The target is the ribosomal silencing factor RsfS from Cyanobacteriota. The site considered here spans strands, loops and adjoining helices, where aromatic and aliphatic side chains lie beside charged ones.

The target sequence is: MLDQTQIQYTTNSPSTVGTSPDETRPLALTIAQAAEDRKGDNIVLLRVSEVCYLADYFVIVTGFSNVQVRAISAEIADQVEEQWQRLPLRVEGQSDASWVVMDYGDVIVHILKPQEREFYNLEAFWGHAERINFSTAPRG

The starting binder is a nanobody (VHH): QLQLVESGGGLVQAGGSMRLSCAASGSISGYVMGWHRQAPGKQRELVAAINDESTLYDDSVKGRFTISRDNTKNTVYLQMNSLKVEDTAVYYCARFLYPWRLVFYWGQGTQVTVSS

Folding the sequences together gives this model.
């Protein structure tokens, strides 16, 4: 009914005080991993739930060409559909591909070329949000 | 509701200059404003954008085009110098509605034709 993983067991609803399911963070991490699988750069998660009622997380990633931005977007869509059976509610900017937005409702993905990322400066605009470092073992 | 009206287009010889204007029916202060263009048979592409502090240019126009704004007149300008035949396009003014999503208000466009 509410969740496809609920086959023959009753649904557990963590509706008690201050406790919420961590389902949005794992989705944001899936998105970040998909972006990295296509060589997305400088992947940042912002937890915006306390400062923006429209979403819980932003995932911000750099692609260095229009082709790479489209490839990152496609990989994210494929992995989220495969692992979560979810499609984006809307996707904007695919034709130009200098800044693509994928809106999943609870997570909003921003894929930008370097100049656009600096110019639009979403991280500063949402500077009150908790920044969550994404790392797949960066070394050096 | 927001209306964007472009003007200043026309025919110009290669190497020439032209200035486009975009008059907005409401405030542009605090918003990102931009110029896009669409050549025949091509997708609409960003040419230049401006916020209150900085500008962004497509590589094909850097050093030749200058975007500017006058918030008191709710007007955005595009100064185009050293025009080339490949700059021929319909030029559209735009305003971002939501900074975390790509939503534009668009003008009707103004034709720029560069002859050799």
């Amino acid at each position: 009914m509410l969740d496809q993983t609920q086959i023959q067991y009753t649904t557990n609803s963590p509706s008690t005080v201050g406790t919420s399911p961590d389902e949005t963070r794992p989705l944001a991490l899936t998105i970040a991993q998909a972006a990295e699988d296509r060589k997305g750069d400088n992947i940042v998660l912002l937890r915006v739930s306390e400062v923006c009622y429209l979403a819980d997380y932003f995932v911000i990633v750099t692609g260095f060409s229009n082709v790479q931005v489209r490839a990152i977007s496609a990989e994210i869509a494929d992995q989220v559909e495969e692992q979560w059976q979810r499609l984006p509610l809307r996707v904007e900017g695919q034709s130009d591909a200098s800044w693509v937005v994928m809106d999943y409702g609870d997570v909003i993905v921003h894929i930008l070329k370097p100049q656009e990322r600096e110019f639009y400066n979403l991280e500063a605009f949402w500077g009150h949000a908790e920044r969550i470092n994404f790392s797949t073992a960066p070394r050096g | 509701q927001l209306q964007l009206v472009e003007s200043g287009g026309g025919l110009v010889q290669a190497g020439g200059s032209m200035r486009l204007s975009c008059a907005a029916s409401g405030s542009i202060s605090g918003y990102v404003m931009g110029w896009h263009r669409q050549a025949p048979g091509k997708q609409r592409e960003l040419v230049a954008a401006i916020n209150d502090e900085s500008t962004l240019y497509d590589d094909s126009v850097k050093g030749r085009f200058t975007i500017s704004r006058d918030n008191t007149k709710n007007t955005v300008y595009l100064q185009m110098n050293s025009l080339k035949v490949e700059d021929t396009a319909v030029y559209y003014c735009a305003r971002f509605l939501y900074p975390w999503r790509l939503v534009f208000y668009w003008g009707q466009g103004t034709q720029v034709t560069v002859s050799s």

Residues are numbered sequentially along each chain, with no antibody numbering scheme. All structures and changes in binding described here are predicted, and none is measured.

What do F96→R and P99→S do in the binder's CDR3 loop, where F96 rests on target W99 and Y120, and P99 on target F125? Predicted affinity is about the same, so the starting design stays. Both new residues keep those partners, while binder R101 moves its salt bridge from target D103 to E92. Arginine's long stem may stand in for the ring.

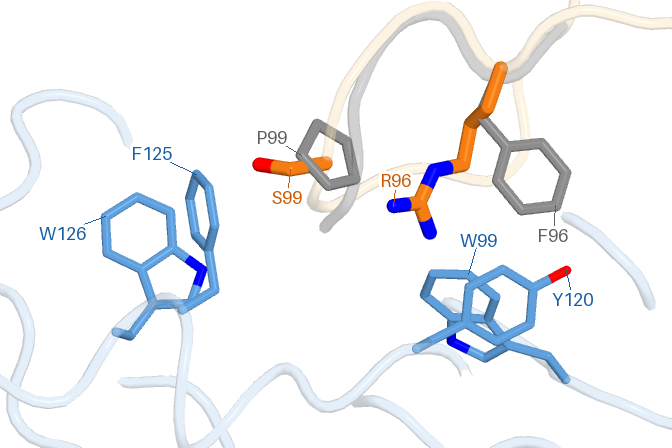
F96→R and P99→S near target W99, Y120 and F125, with old side chains gray, new ones orange and target residues blue. In every panel, a dashed line is a polar contact in that particular model; the discussion ignores those that don't recur across predictions.

How does the binder fare with S54→R and R101→N? S54, in CDR2, grazes target F119, and R101 forms a salt bridge with target D103 while lying near the like-charged R90. Predicted affinity decreases sharply, and the pair is dropped. The variant cannot be placed reliably, so loss of the salt bridge is only a possible cause.

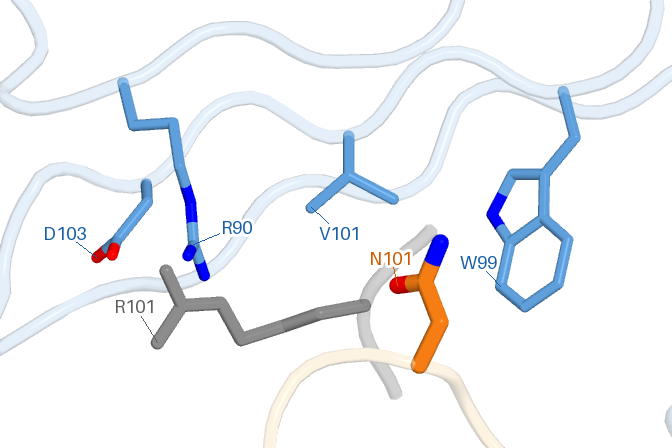
R101→N near target R90, W99, V101 and D103.

What follows from W100→P and L102→R in CDR3? W100 lies against target L54, F58, F125 and W126, with a backbone hydrogen bond to H110, and L102 touches target E92, W99 and V101. The step is predicted to boost binding, and this becomes the best design so far.

The binder shifts. Its R102 keeps leucine's partners and adds a backbone hydrogen bond to target E92 and a hydrogen bond to the backbone of target W99. P100 rests only on target L54, but binder P99 moves from target F125 to F58 and I108, and binder Y98 reaches target L122. The added bonds and repacking may outweigh the lost tryptophan surface, though neither substitution can be credited alone.

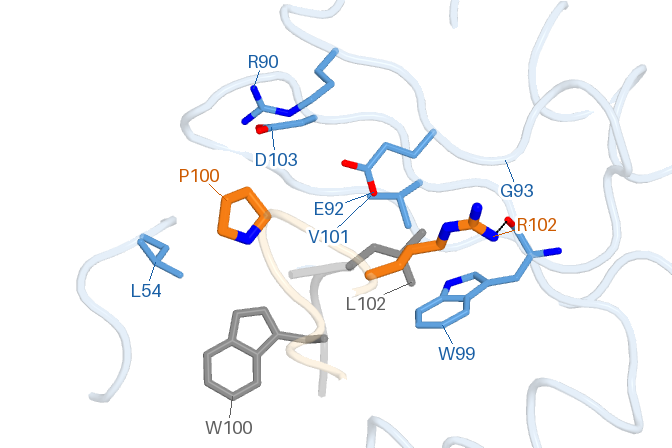
W100→P and L102→R near target L54, E92, W99 and V101, with the old binder laid onto the new pose.

What if V32→I, in CDR1, comes with R102→L? V32 touches target F119, while R102 lies along target E92, W99 and V101 and makes its hydrogen bonds there. Predicted affinity decreases, and neither is kept. In a shifted pose, I32 adds target Y120, but L102 leaves the strands for target Y9. Without arginine's bonds, the loop may be less firmly positioned.

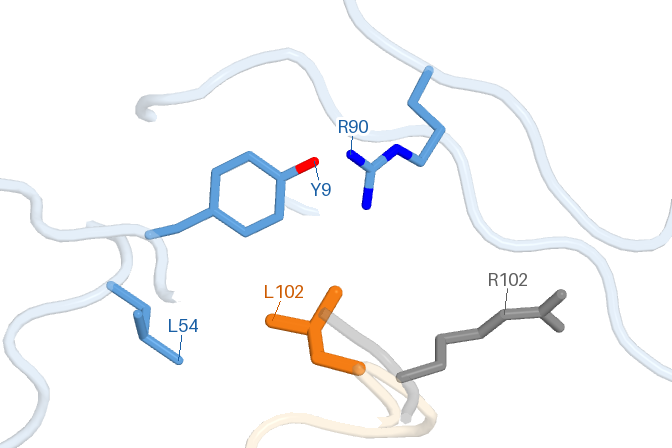
R102→L with target Y9, L54 and R90, the old binder laid onto the new pose.

How does CDR2 respond to N51→D and L56→I? N51 touches target F119 and hydrogen-bonds to its backbone, and L56 sits against target Q115, F119 and Y120. The pair is predicted to diminish binding greatly and is discarded. No dependable pose emerges. Aspartate's side chain cannot donate a hydrogen bond as asparagine's does, and isoleucine branches closer to the backbone, so either might upset the fit.

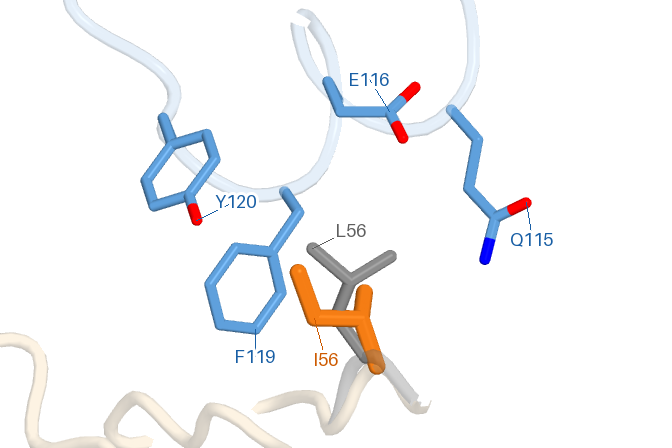
L56→I near target Q115, F119 and Y120, with the variant laid onto the earlier pose.

What comes of S54→G and T55→I, at CDR2 positions that only brush target F119? Predicted affinity decreases, so the best design so far stands. The new residues remain peripheral, but the pose moves and binder P99 loses target F58 and I108, while its neighbours gain contacts. Local contacts do not explain the result, though altered loop shape might.

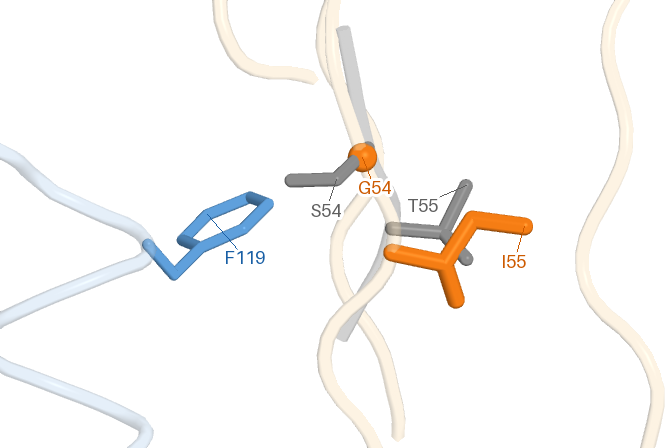
S54→G and T55→I beside target F119.

Where do L56→K and R102→L lead? L56 covers target Q115, F119 and Y120, and R102 bonds to target E92 and W99. A large decrease in predicted affinity rules the pair out. The binder's placement is uncertain, but putting a charge against aromatic rings while removing arginine's polar end could disturb both CDR2 and CDR3.

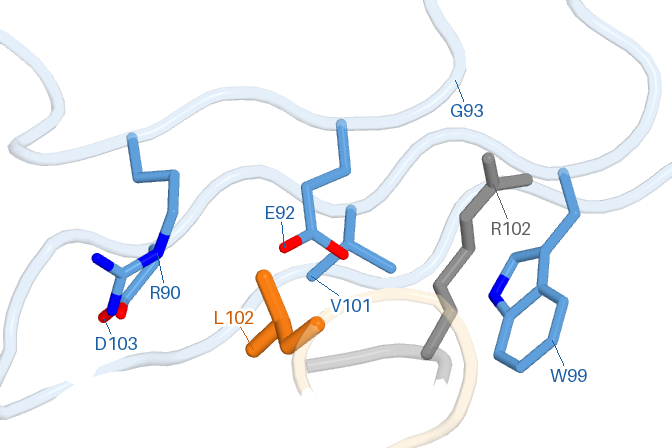
R102→L near target E92, W99 and V101, with the variant laid onto the earlier pose.

What is the effect of D52→G and R102→G? D52, in CDR2, has no lasting target contact, whereas R102 stretches across target E92, W99 and V101. The step is predicted to diminish binding and is not carried forward. G52 still has no steady partner, and G102 only skims target E92. Losing arginine's packing and bonds is the likelier cause, although glycines may also loosen the loops.

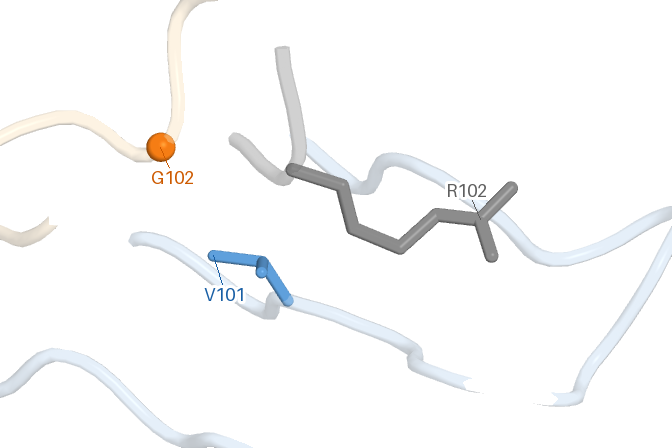
R102→G beside target V101, with the old binder laid onto the new pose.

How do F96→R and R102→K work together? Here F96 touches target Y120, and R102 holds target E92, W99 and V101. Predicted affinity decreases steeply, and both are set aside. There is no trustworthy pose to inspect. Since F96→R was part of a neutral pair earlier, suspicion falls on lysine, but the surrounding loop has changed since then.

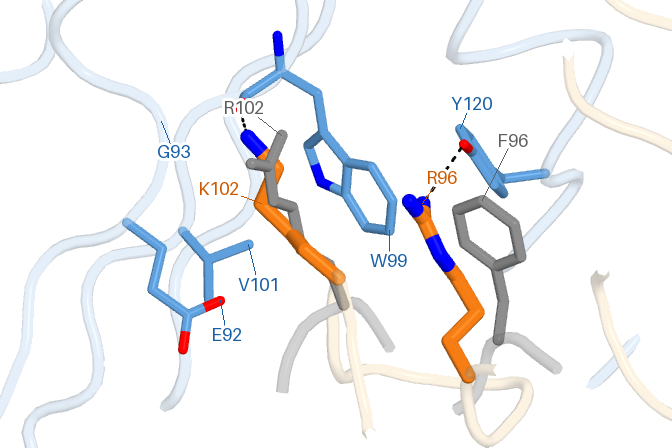
F96→R and R102→K near target E92, W99, V101 and Y120.

What happens with Y98→V and R102→M? Y98, in CDR3, contacts target W99, Y120, L122 and F125 and hydrogen-bonds to the Y120 backbone, while R102 bonds to target E92 and W99. These substitutions are predicted to diminish binding and are left behind. The pose shifts, V98 has no steady contact, and M102 keeps arginine's packing without its bonds. Lost aromatic surface and lost hydrogen bonds may both contribute.

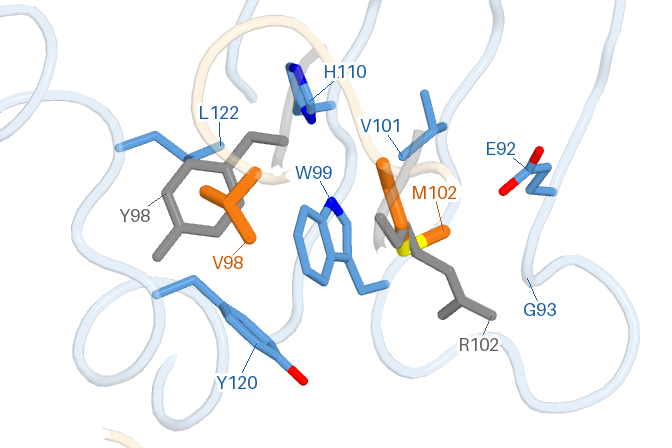
Y98→V and R102→M near target E92, W99, Y120 and L122.

What about Y98→A with P99→L? Y98 nestles among target W99, Y120, L122 and F125, and binder P99 lies on target F58 and I108. Predicted affinity decreases, leaving the best design so far unchanged. A98 loses steady contact and L99 merely grazes target W126. Binder P100 gains target F58 and H110, and R101 pairs with target D103, but these gains apparently do not replace the lost packing.

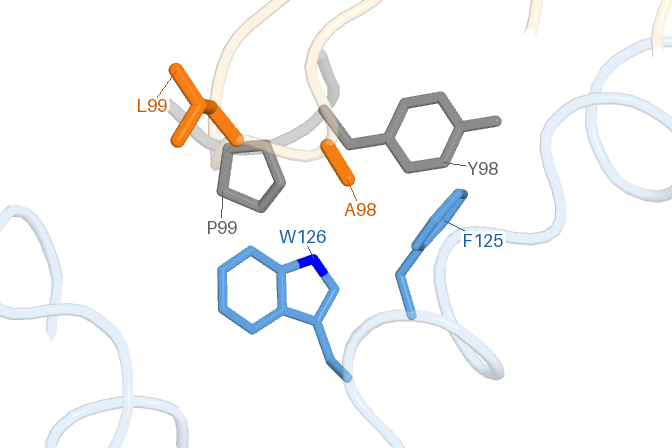
Y98→A and P99→L near target F125 and W126, with the old binder laid onto the new pose.

How do Y98→M and R102→I compare, given that Y98 sits in the cluster around target Y120 and R102 spans target E92, W99 and V101? They are predicted to diminish binding severely and are rejected. In the shifted pose, M98 retains only target F125 and I102 only target V101. Binder D58 also approaches the like-charged target D96. Hydrophobic character alone seems unable to preserve the fit.

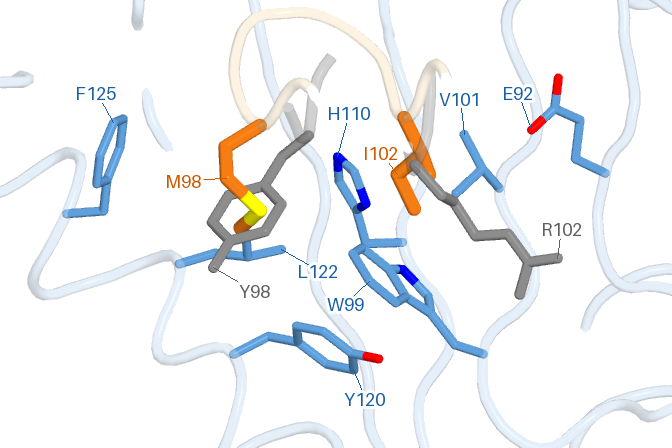
Y98→M and R102→I near target W99, V101, Y120 and F125.

What results from E53→G and R102→L? E53, in CDR2, has no regular target partner, and R102 both packs and bonds around target E92 and W99. Predicted affinity decreases, and the pair is not retained. The pose shifts, G53 stays out of contact, and L102 touches target E92, W99 and V101 without the hydrogen bonds. This suggests that those bonds matter, though an indirect effect of glycine remains possible.

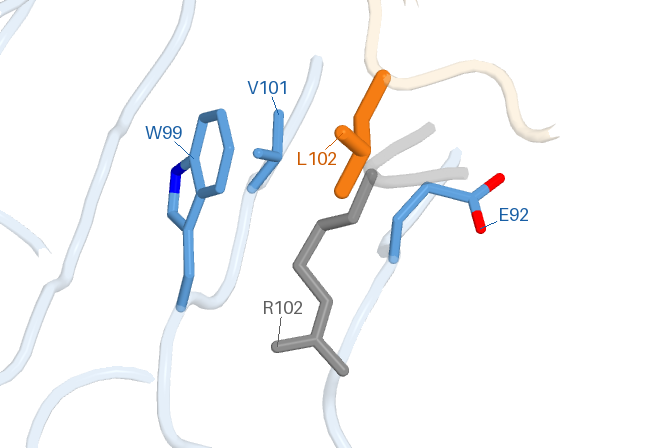
R102→L near target E92, W99 and V101, with the old binder laid onto the new pose.

What do F96→L and R101→K bring to CDR3? F96 rests on target Y120, and R101 forms a salt bridge with target E92 while close to the positive target R90. Predicted affinity increases greatly, making this the best design so far.

The binder settles differently. K101 lies along target L54, D103 and I108, forms a salt bridge with D103 and makes a backbone hydrogen bond to R90. L96 touches target W99 as well as Y120. Binder P100 gains target F58 and a backbone hydrogen bond to H110, and the binder's framework L46 gains one to target D96, while binder Y98 loses its contacts. Lysine may fit beside target R90 more easily, and leucine may let the loop reseat, but their contributions cannot be separated.

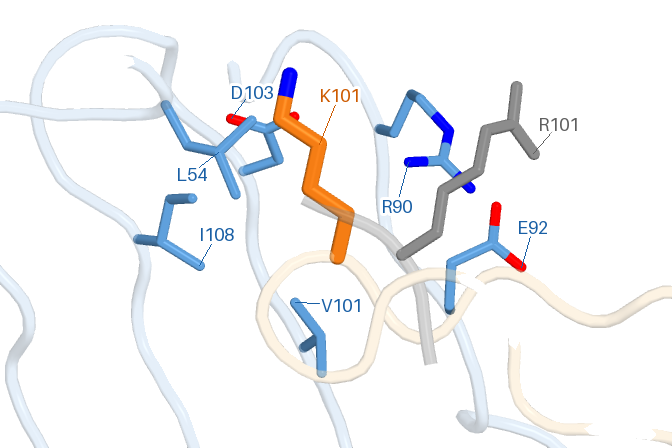
R101→K among target L54, R90, E92, D103 and I108.

How does this design take N51→M and P100→Y? N51 hydrogen-bonds to the backbone of target F119, and P100 meets target L54, F58 and H110. The step is predicted to diminish binding greatly, so it is dropped. No reliable arrangement is found. Methionine lacks asparagine's amide, and tyrosine adds bulk while removing proline's backbone constraint, so either could be responsible.

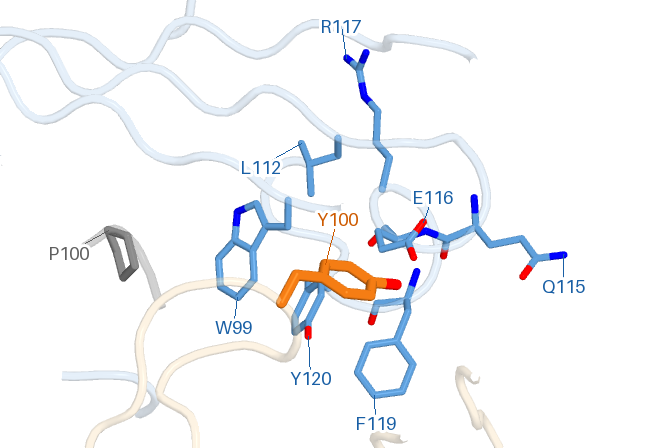
P100→Y with target W99, F119 and Y120, the variant laid onto the earlier pose.

What is the outcome of V32→K and L56→R? V32 touches target F119, and L56 lies across target Q115, E116, F119 and Y120. There is a large decrease in predicted affinity, and neither is adopted. The pose is too uncertain to read. Long, charged side chains probably suit this aromatic patch poorly, even with the acidic target E116 nearby.

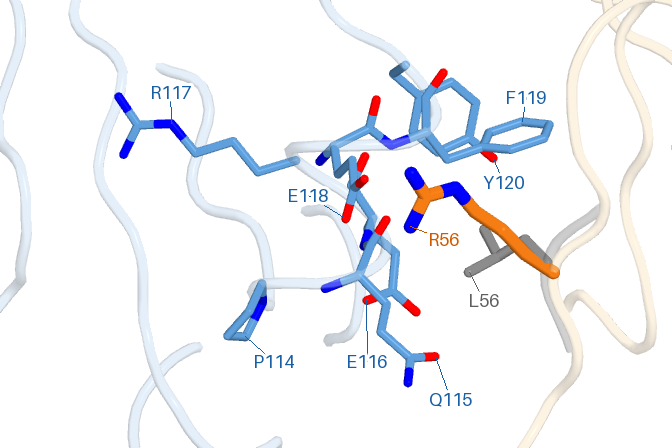
L56→R near target Q115, E116, F119 and Y120, with the variant laid onto the earlier pose.

What if Y98→W accompanies R102→S? Y98 now has no steady partner, while R102 touches target E92, G93, W99 and V101 and bonds to the W99 backbone. Predicted affinity decreases sharply, and the best design so far stays. W98 reaches target L54 and W126, but S102 keeps only packing against target W99 and V101. Serine may be too short, or the larger ring may strain the loop.

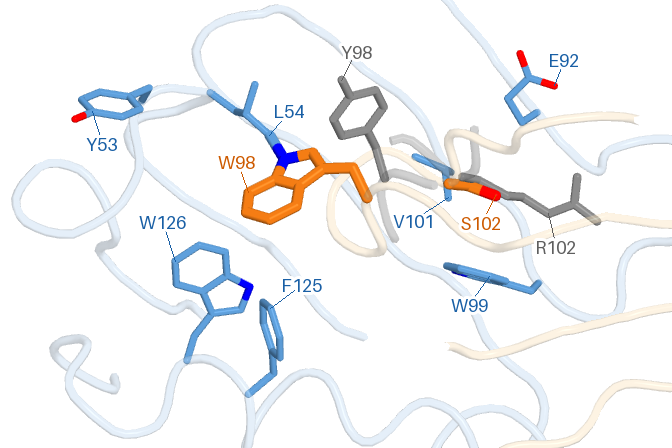
Y98→W and R102→S near target L54, W99, V101 and W126.

How do P99→F and R102→K fare? Binder P99 lightly brushes target W99, H110 and L122, and R102 lies over target E92, G93, W99 and V101. The pair is predicted to diminish binding greatly and is not kept. F99 packs against target W99, Y120, L122 and F125, and K102 keeps the bond to target W99 but loses E92 and G93. The pose shifts, parting binder L46 from target D96 and binder K101 from target L54. The new aromatic packing may come at the expense of the wider fit.

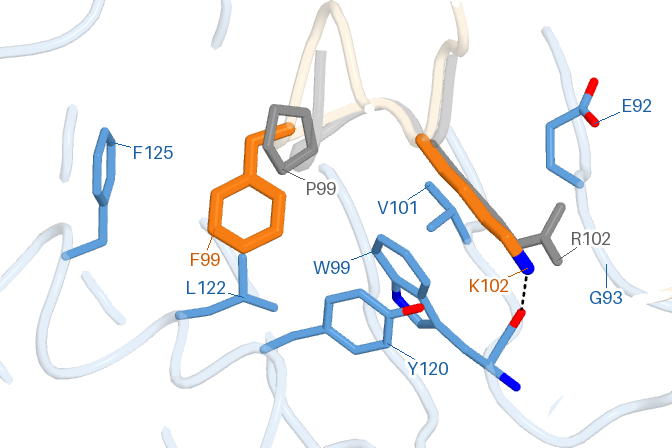
P99→F and R102→K near target E92, W99, Y120 and F125.

The best design overall carries F96→L, W100→P, R101→K and L102→R. Its predicted affinity is far higher than the starting design's, and its interface is modelled with confidence.

Its sequence is: QLQLVESGGGLVQAGGSMRLSCAASGSISGYVMGWHRQAPGKQRELVAAINDESTLYDDSVKGRFTISRDNTKNTVYLQMNSLKVEDTAVYYCARLLYPPKRVFYWGQGTQVTVSS

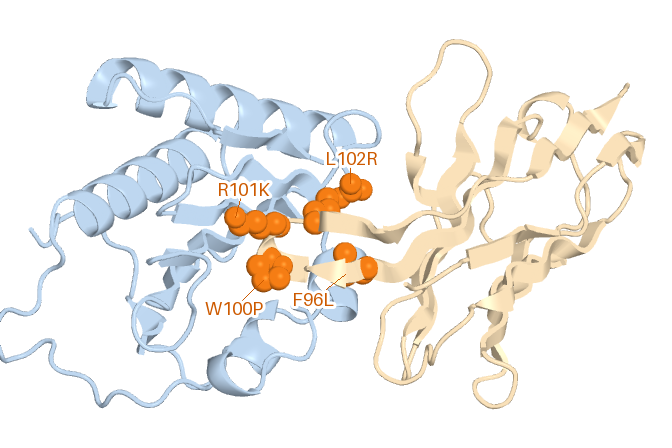
The final complex, with the target pale blue, the binder pale orange and side chains that differ from the start as orange spheres.

Against this target, the predictions favor a CDR3 that combines compact packing residues with long, positive ones. Binder L96 covers target W99 and Y120, P100 fits against target L54 and F58, and K101 pairs with target D103. Binder R102 packs from target E92 to V101 and bonds to the W99 backbone. Every step that replaces this arginine lowers predicted affinity, even with lysine, although substitutions always come in pairs.

Around target F119 and Y120, the predictions favor keeping the binder's small or aliphatic V32, A49 and L56, along with the hydrogen-bonding amide of N51. Binder framework residues add support at target S95, D96 and Q115. The predictions argue against placing charges on the F119 patch, and they suggest caution with glycines in CDR2 and with adding bulky aromatics at binder positions 98 to 100, where extra contacts need not improve predicted binding.